The antibody fragment in this study covered a mostly helical surface of a tetratricopeptide repeat protein from Bryobacteraceae. Near the target's amino terminus, alanine, valine, leucine and methionine side chains formed a nonpolar patch. This continued along a neighboring helix, with arginines and acidic residues around its edges.

Target sequence: MSRLEAVRALVAQDPTNSRIRFMLCMEYLGASDWQQAVSELKELLARDANYVAAYYQAGRASEELGEEDAARAFYRDGIDAARRTGDAHALSELQAALDILG

Starting antibody: VH: DVQLQESGPSLVKPSQTLSLTCSVTGDSRSSNSLSWIRKFPGNRLEYMGYVFGKRRTYYNPSLKSRISITRDTSKNQYYLDLNSVTTEDTATYYCANFALDYWGQGTLVTVSA VL: DIVLTQSPATLSVTPGNSVSLSCRASQSFEGFLHWYQQKSHESPRLLIKYADIRESGIPSRFRGRGRGTRFRLSINSVETEDFGMYFCQQSDSDPVTFGGGTKLEIK

Backbone model:
Amino acid sequence: MSRLEAVRALVAQDPTNSRIRFMLCMEYLGASDWQQAVSELKELLARDANYVAAYYQAGRASEELGEEDAARAFYRDGIDAARRTGDAHALSELQAALDILG
Amino acid sequence: DVQLQESGPSLVKPSQTLSLTCSVTGDSRSSNSLSWIRKFPGNRLEYMGYVFGKRRTYYNPSLKSRISITRDTSKNQYYLDLNSVTTEDTATYYCANFALDYWGQGTLVTVSA
Amino acid sequence: DIVLTQSPATLSVTPGNSVSLSCRASQSFEGFLHWYQQKSHESPRLLIKYADIRESGIPSRFRGRGRGTRFRLSINSVETEDFGMYFCQQSDSDPVTFGGGTKLEIK
């Protein structure tokens, strides 16, 4: 069984677990499945808006899809979440990504 | 919170089967999967395998067919069996979840004649 | 199997100074590299996941970096509670593998 298949099954058994769903998102990103990654990251963030790492990953995946307006929105929302949670390193990383997009 | 606790013998003779139990307490949602890892003298860590769901397993090829990982869902327990042990199987054995972010305390098993 | 080579094997440091620990992979992979701390008589504790994402509750002085085959864990202003073993681990392919460890000890 592949790691992707294993993580997908774990999400199915515990669908509200942000940590496990983030693992699934990372598996899709590693496979260059940008569309599925964004879909899962949106689901994660709808349930857990303070999962700061998910915003950066969603922005990156949106850039790969050529969806720059979506990427900017994820980065801006991520900056807000990083401020709410006091995550200065994530804030800096998100700001840099947003700046690069212009 | 989830808590993992290994239990079993601390001494096993060569050629016997090493059998360990991992007991899971706390939030049942995080008990859907379990991994076994061992740490040899000298700090080398080896991933042994995992089980999740009813019978879906993965075993490290380095252990070949010597390893079996099973689950008793009614007791919230997982089991490691390692057949035909040698002194090279002396290690501290840990159970952990699939993501390897929750680990038990570990139990030292010595294989000695 | 992917081999992870950690260096140095031992790193002696005076508290307050900063250190960098190295993990080198035998093949390239994208960010599926994680860092653990293990103190004497304790189980491993996840510090950094996916190369640069700090686990919840981990102090900001811990920072992960890297991609491809070269990964680093930095600890700024080492505190006395930071001494112990540090391991990298990859989850790019099965079996997952660990580095040989770096022992961080007081100078």

All structures were predicted, and each verdict on binding came from a computed assessment of the modelled interface, not from experiment. Antibody residues are marked VH or VL and numbered sequentially along each chain; residues without a chain label belong to the target.

At the start, VH Phe98 lay against Arg3, Ala6, Val7, Leu10 and Met23, while VL Tyr50 covered Phe22 and Met26. VH Asp101 and VL Glu55 formed salt bridges with Arg19, and VL Asp94 formed one with Arg3. Each mutant was made from the best design so far, called the parent, and compared with it.

## Mutant 1: VL 32 and 50

Changing VL Phe32 to Leu and VL Tyr50 to Asn was computed to be strongly unfavorable. In the parent, the phenylalanine in CDR-L1 lay over Met26, Glu27 and Gly30, and the tyrosine in CDR-L2 met Phe22 and Met26. The mutant could not be placed on the target with confidence. Removing both rings probably left too little cover for this helix, although the loss could not be assigned to either change. The parent was kept.

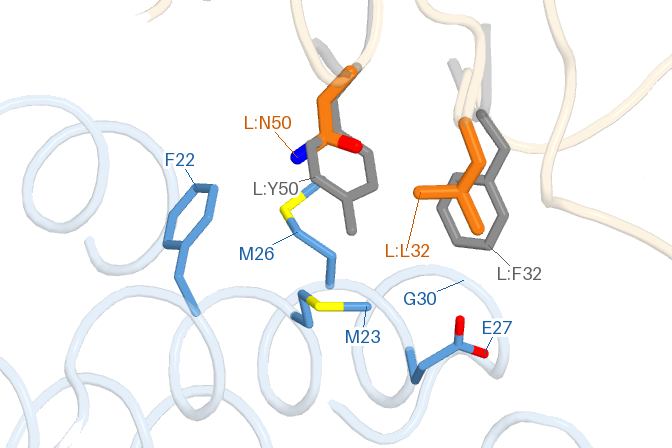
VL Phe32 to Leu and VL Tyr50 to Asn, laid onto the parent's pose near Phe22, Met26 and Glu27, with old side chains gray, new ones orange and target residues blue. Here and below, any dashes link polar atoms that lie close in one sampled model; the text goes by what most predictions agree on, which may be fewer bonds.

## Mutant 2: VL 32

VL Phe32 to His was computed to be favorable. The histidine still rested on Met26 and added a hydrogen bond to its backbone, though it gave up the phenylalanine's contacts with Glu27 and Gly30. Nearby, VL Glu30 came to lie against Gly30. A flat ring with polar nitrogens plausibly suited a site where nonpolar surface met hydrogen-bonding groups. This mutant became the parent.

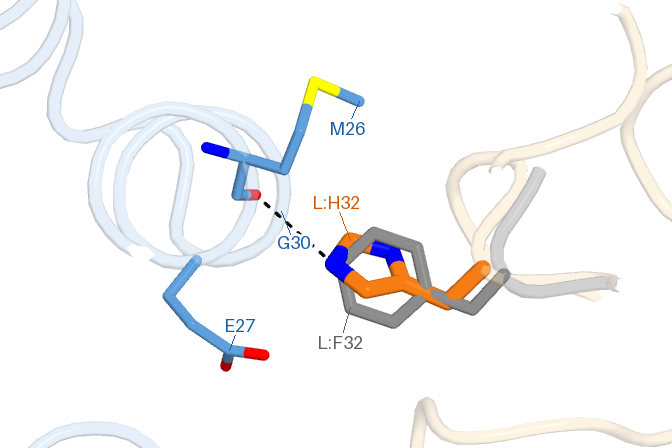
VL Phe32 to His, shown with Met26, Glu27 and Gly30.

## Mutant 3: VL 50 and 52

The combination of VL Tyr50 to Pro and VL Asp52 to Tyr was computed to be highly unfavorable. The original tyrosine had covered Phe22 and Met26, and the aspartate had sat near the like charge of Glu93. No reliable binding pose emerged for the mutant, and it was set aside. Proline lacks tyrosine's reach and restricts the backbone, so it may have disturbed CDR-L2. Both mutants lacking VL Tyr50 had now fared badly, but each carried a second change.

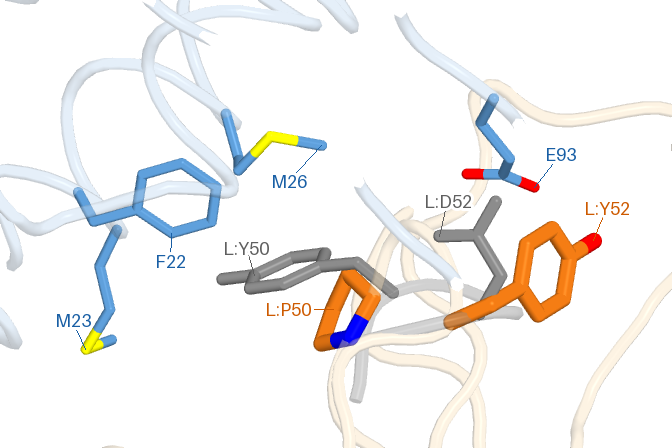
VL Tyr50 to Pro and VL Asp52 to Tyr, superimposed on the parent's pose beside Phe22, Met26 and Glu93.

## Mutant 4: VH 56

Replacing VH Arg56 with Val was computed to be favorable, and the change was carried forward. Both side chains at this CDR-H2 position touched Met1, and elsewhere VL His32 gained contact with Glu27. The arginine had formed no salt bridge with the target, so a compact nonpolar residue may have served the methionine just as well without bringing a long, charged chain into the interface.

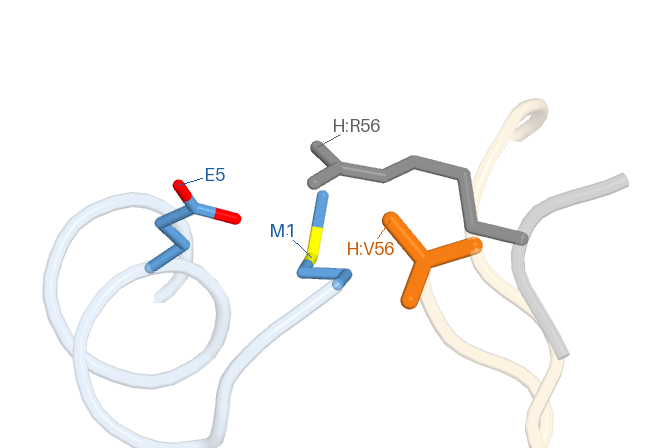
VH Arg56 to Val, with Met1 and Glu5.

## Mutant 5: VL 91

For VL Ser91 to Ala, the computed effect was unfavorable. Serine and alanine at this CDR-L3 position made the same backbone hydrogen bond with Arg3, so the contacts did not explain the result. The hydroxyl may have helped to organize the antibody's own loop. Serine was retained.

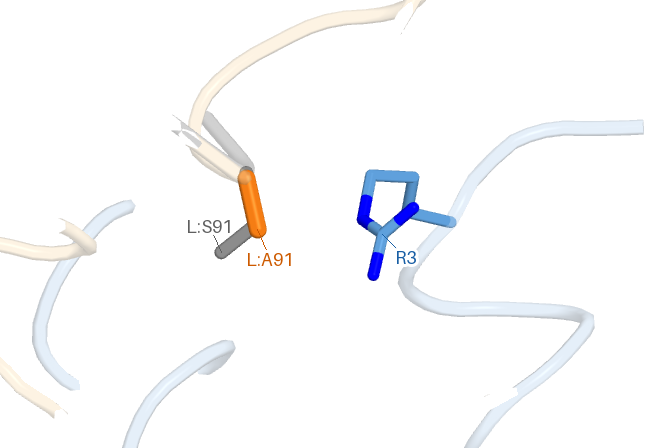
VL Ser91 to Ala, next to Arg3.

## Mutant 6: VL 52 and 96

Together, VL Asp52 to Gly and VL Val96 to Ala were computed to be markedly unfavorable. The aspartate had been close to Glu93 and the valine had grazed Arg3, whereas neither replacement held a steady contact with the target. The antibody shifted, VL His32 lost its packing against Met26 and Glu27, and VL Asp94 lost its packing against Arg3.

Any relief of charge repulsion was apparently outweighed. Glycine could have loosened CDR-L2, or alanine could have withdrawn support from CDR-L3. Neither change was kept.

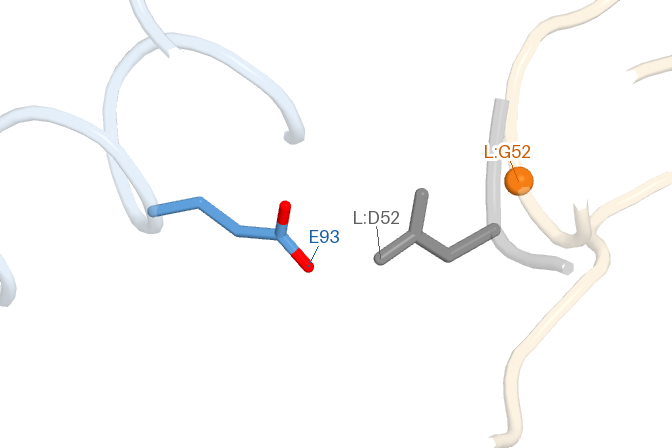
VL Asp52 to Gly, with Glu93.

## Mutant 7: VL 30

VL Glu30 to Arg was computed to be roughly neutral. The arginine preserved the contact with Gly30 and added a salt bridge to Glu27. VL Lys49 also gained a hydrogen bond to Tyr51, while VH Phe52 lost a contact with Gln13. Ion pairs at the rim of an interface compete with water and often yield little, which may explain why the new one brought no clear gain. The parent stood.

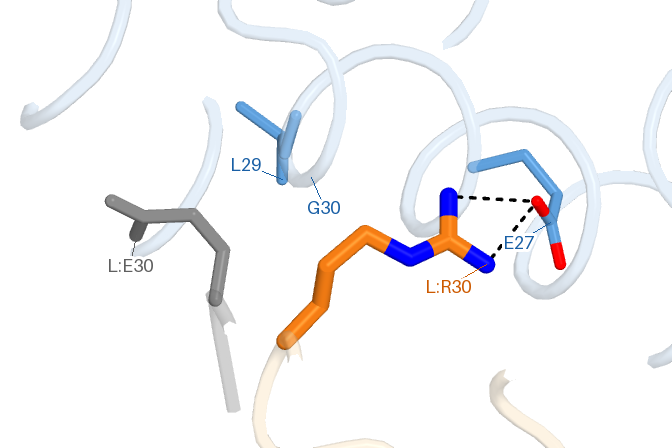
VL Glu30 to Arg, alongside Glu27, Leu29 and Gly30.

## Mutant 8: VH 98

The single change of VH Phe98 to Leu was computed to be severely unfavorable. From CDR-H3, the phenylalanine had reached Arg3, Ala6, Val7, Leu10 and Met23, spanning two target helices. With leucine, the prediction no longer settled on a trustworthy pose. Nonpolar character alone was evidently insufficient, and the site probably required the size and flat face of the ring. Phenylalanine stayed.

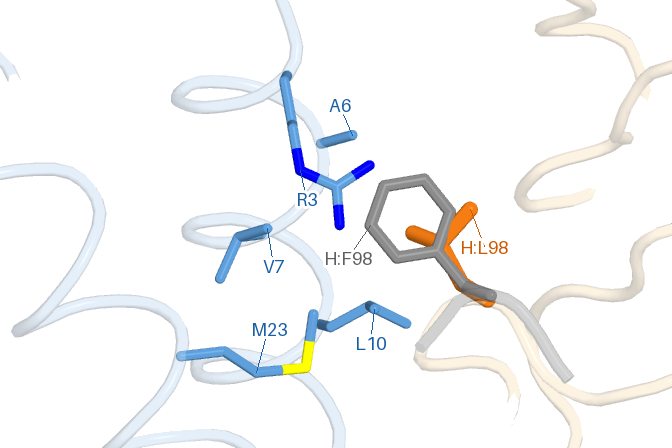
VH Phe98 to Leu, among Arg3, Ala6, Val7, Leu10 and Met23.

## Mutant 9: VL 31

VL Gly31 to Phe was computed to be favorable. Glycine had made no lasting contact, but the new ring lay across Met26, Leu29 and Gly30. Its neighbor, VL His32, gave up its packing on Met26 and Glu27 and its bond to the Met26 backbone, and instead formed a hydrogen bond with Glu27.

Because the target's Gly30 has no side chain, a ring could approach the helix closely there. The added nonpolar cover probably accounted for the gain, with histidine taking a more purely polar role. The mutant replaced the parent.

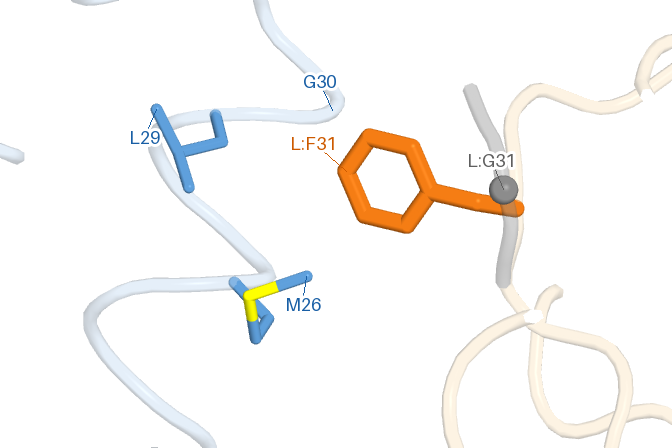
VL Gly31 to Phe, with Met26, Leu29 and Gly30.

## Mutant 10: VH 32

Changing VH Asn32 to Gly made no appreciable computed difference. The asparagine in CDR-H1 had only brushed Gln13 and Asp14, and glycine made no persistent contact. This polar edge of the interface seemed to contribute little, and the parent was left as it was.

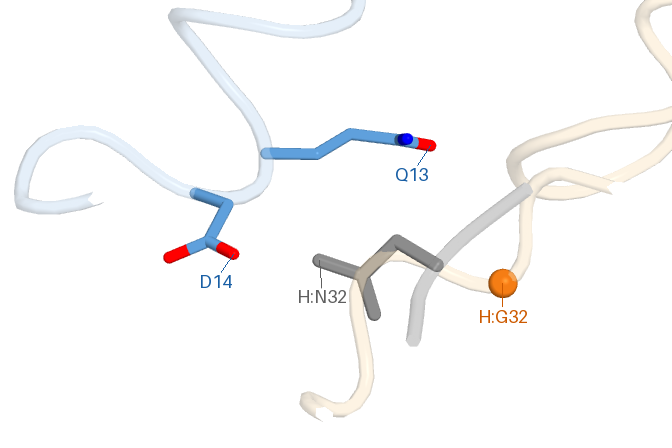
VH Asn32 to Gly, near Gln13 and Asp14.

## Mutant 11: VH 52 and 99

The pair VH Phe52 to Leu and VH Ala99 to Gly was computed to be favorable. Leucine kept the phenylalanine's contacts with Ala6 and Leu10 but not that with Ala9. Glycine only skimmed Met23, against which alanine had packed. Since both changes reduced contact, the gain had no obvious source. Smaller residues may have let the neighboring groups settle more comfortably, but neither change was tested alone. Both passed into the new parent.

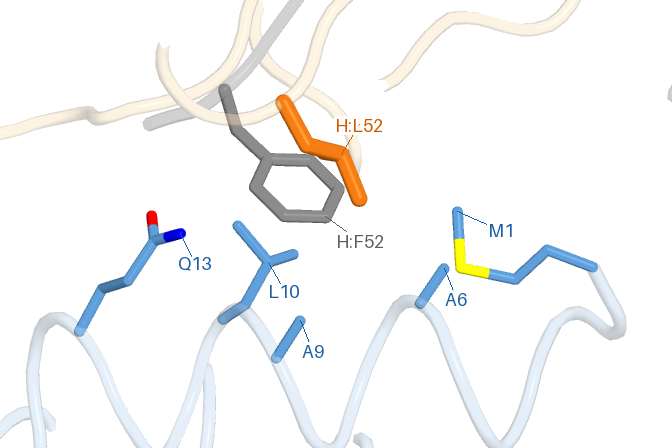
VH Phe52 to Leu, with Ala6, Ala9, Leu10 and nearby target residues.

## Mutant 12: VH 33 and 99

Introducing VH Ser33 to Phe with VH Gly99 to Trp was computed to be very unfavorable. The small residues had made only glancing contact with Leu10 and Met23, respectively, and the aromatic replacements packed against them. However, VL Asp94 lost its packing on Arg3. Leu10 and Met23 were already engaged by VH Phe98, so one or both new rings may have crowded a well-filled region. The mutant was dropped.

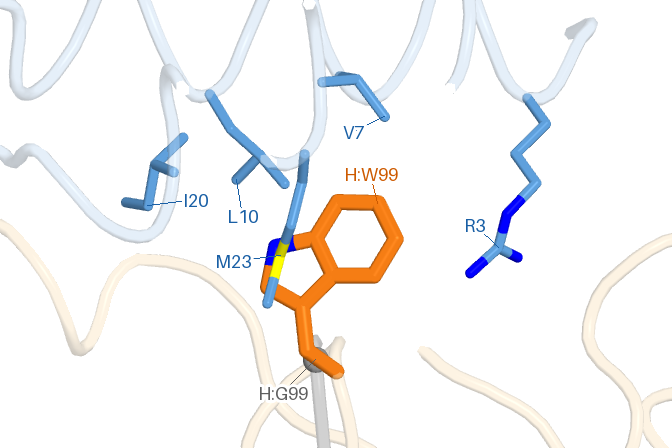
VH Gly99 to Trp, with Val7, Leu10, Ile20 and Met23 among the surrounding residues.

## Mutant 13: VL 52 and 96

A large unfavorable effect was computed for VL Asp52 to Glu combined with VL Val96 to Lys. The parent's residues had lain near Glu93 and Arg3, respectively, and neither replacement engaged the target steadily. VL His32 and the backbone of VL Asp92 gained contacts with Arg3, and VL Ile53 reached Met26, but VH Phe98 lost Arg3, Ala6 and Val7.

The new contacts apparently could not compensate for unseating that ring. A lysine near Arg3 might have provoked the rearrangement, yet VL 52 and 96 had been changed together here and in mutant 6, so their roles remained unresolved. The parent was retained.

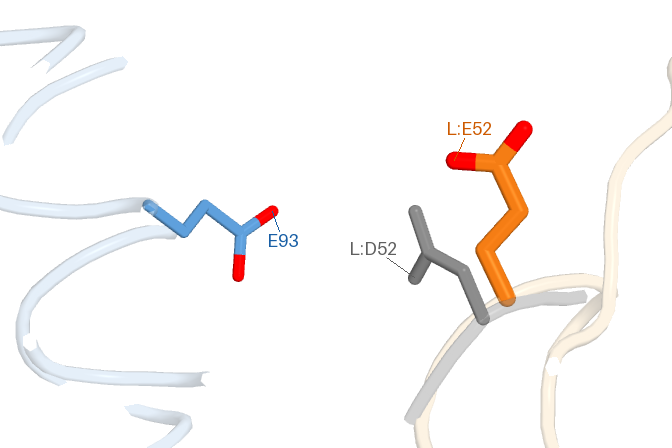
VL Asp52 to Glu, shown with Glu93.

## Mutant 14: VH 52

VH Leu52 to Arg was computed to be strongly unfavorable. Leucine had contacted Ala6 and Leu10, whereas arginine kept only Ala6, and VH Val56 lost Met1 as well. This patch had accommodated both phenylalanine and leucine, and it probably offered nothing to offset stripping water from a charged group. Leucine was kept.

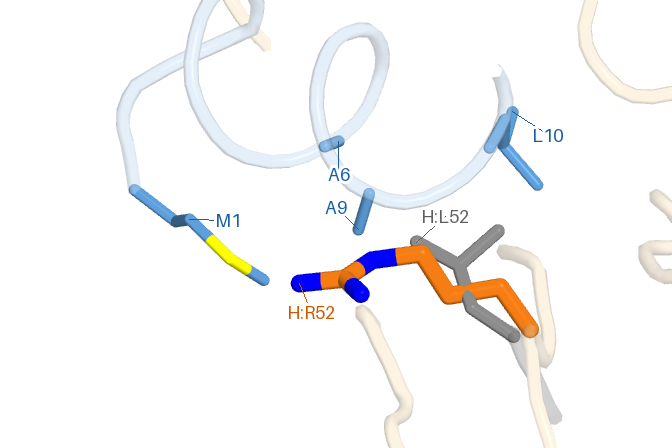
VH Leu52 to Arg, beside Met1, Ala6, Ala9 and Leu10.

## Mutant 15: VH 33 and VL 54

VH Ser33 to Asn with VL Arg54 to Lys was computed to be about neutral. Asparagine packed against Leu10, which serine had scarcely reached, while lysine did not maintain the arginine's salt bridge to Asp87. A gain and a loss may have cancelled, or both may have been minor. The changes were not adopted.

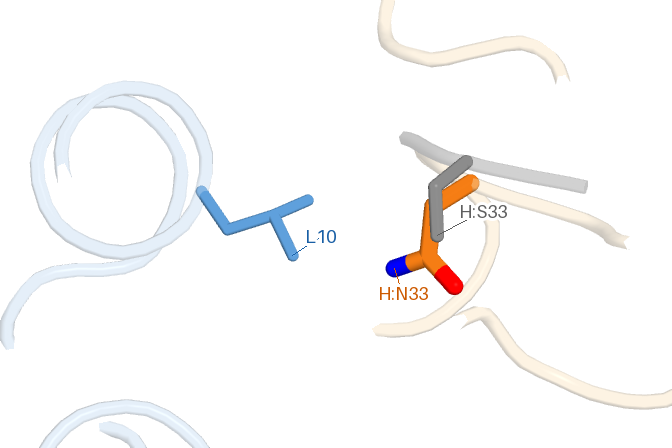
VH Ser33 to Asn, with Leu10.

## The resulting design

The best design overall was mutant 11, which carried VL Gly31 to Phe, VL Phe32 to His, VH Phe52 to Leu, VH Arg56 to Val and VH Ala99 to Gly. Its predicted binding was far more favorable than that of the starting antibody, and its interface was modelled with confidence.

Final sequence: VH: DVQLQESGPSLVKPSQTLSLTCSVTGDSRSSNSLSWIRKFPGNRLEYMGYVLGKRVTYYNPSLKSRISITRDTSKNQYYLDLNSVTTEDTATYYCANFGLDYWGQGTLVTVSA VL: DIVLTQSPATLSVTPGNSVSLSCRASQSFEFHLHWYQQKSHESPRLLIKYADIRESGIPSRFRGRGRGTRFRLSINSVETEDFGMYFCQQSDSDPVTFGGGTKLEIK

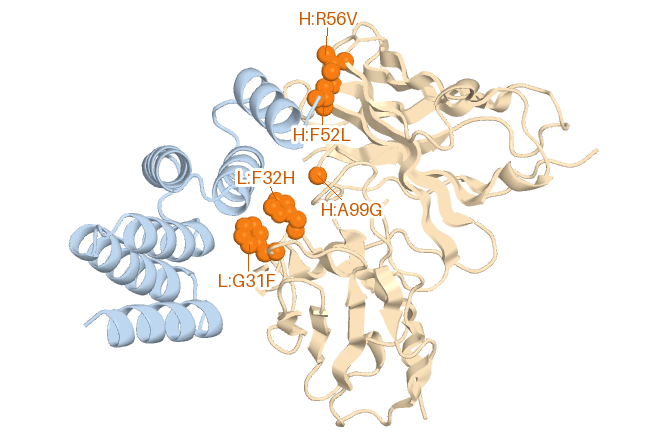
The whole final complex, with the target pale blue, the antibody pale orange and the side chains that differ from the start as orange spheres.

## What the predictions favored

The predictions favored aromatic cover of the target's nonpolar surface. The clearest cases were VH Phe98, amid Ala6, Val7, Leu10 and Met23, and VL Phe31, over Met26, Leu29 and Gly30. VL Tyr50, on Phe22 and Met26, also appeared important, though it was never changed alone. Around these rings, the preferred residues were a polar histidine at VL 32 facing Glu27, nonpolar side chains at VH 52 and 56, a small residue at VH 99, and serine at VL 91.

The final model kept salt bridges from VH Asp101 and VL Glu55 to Arg19, from VL Asp94 to Arg3, and from VL Arg54 to Asp87, although an extra one to Glu27 had brought no clear benefit. The predictions argued against trading the VH 98 ring for leucine, placing arginine at VH 52, adding bulk at both VH 33 and 99, and altering VL Asp52 and VL Val96 together.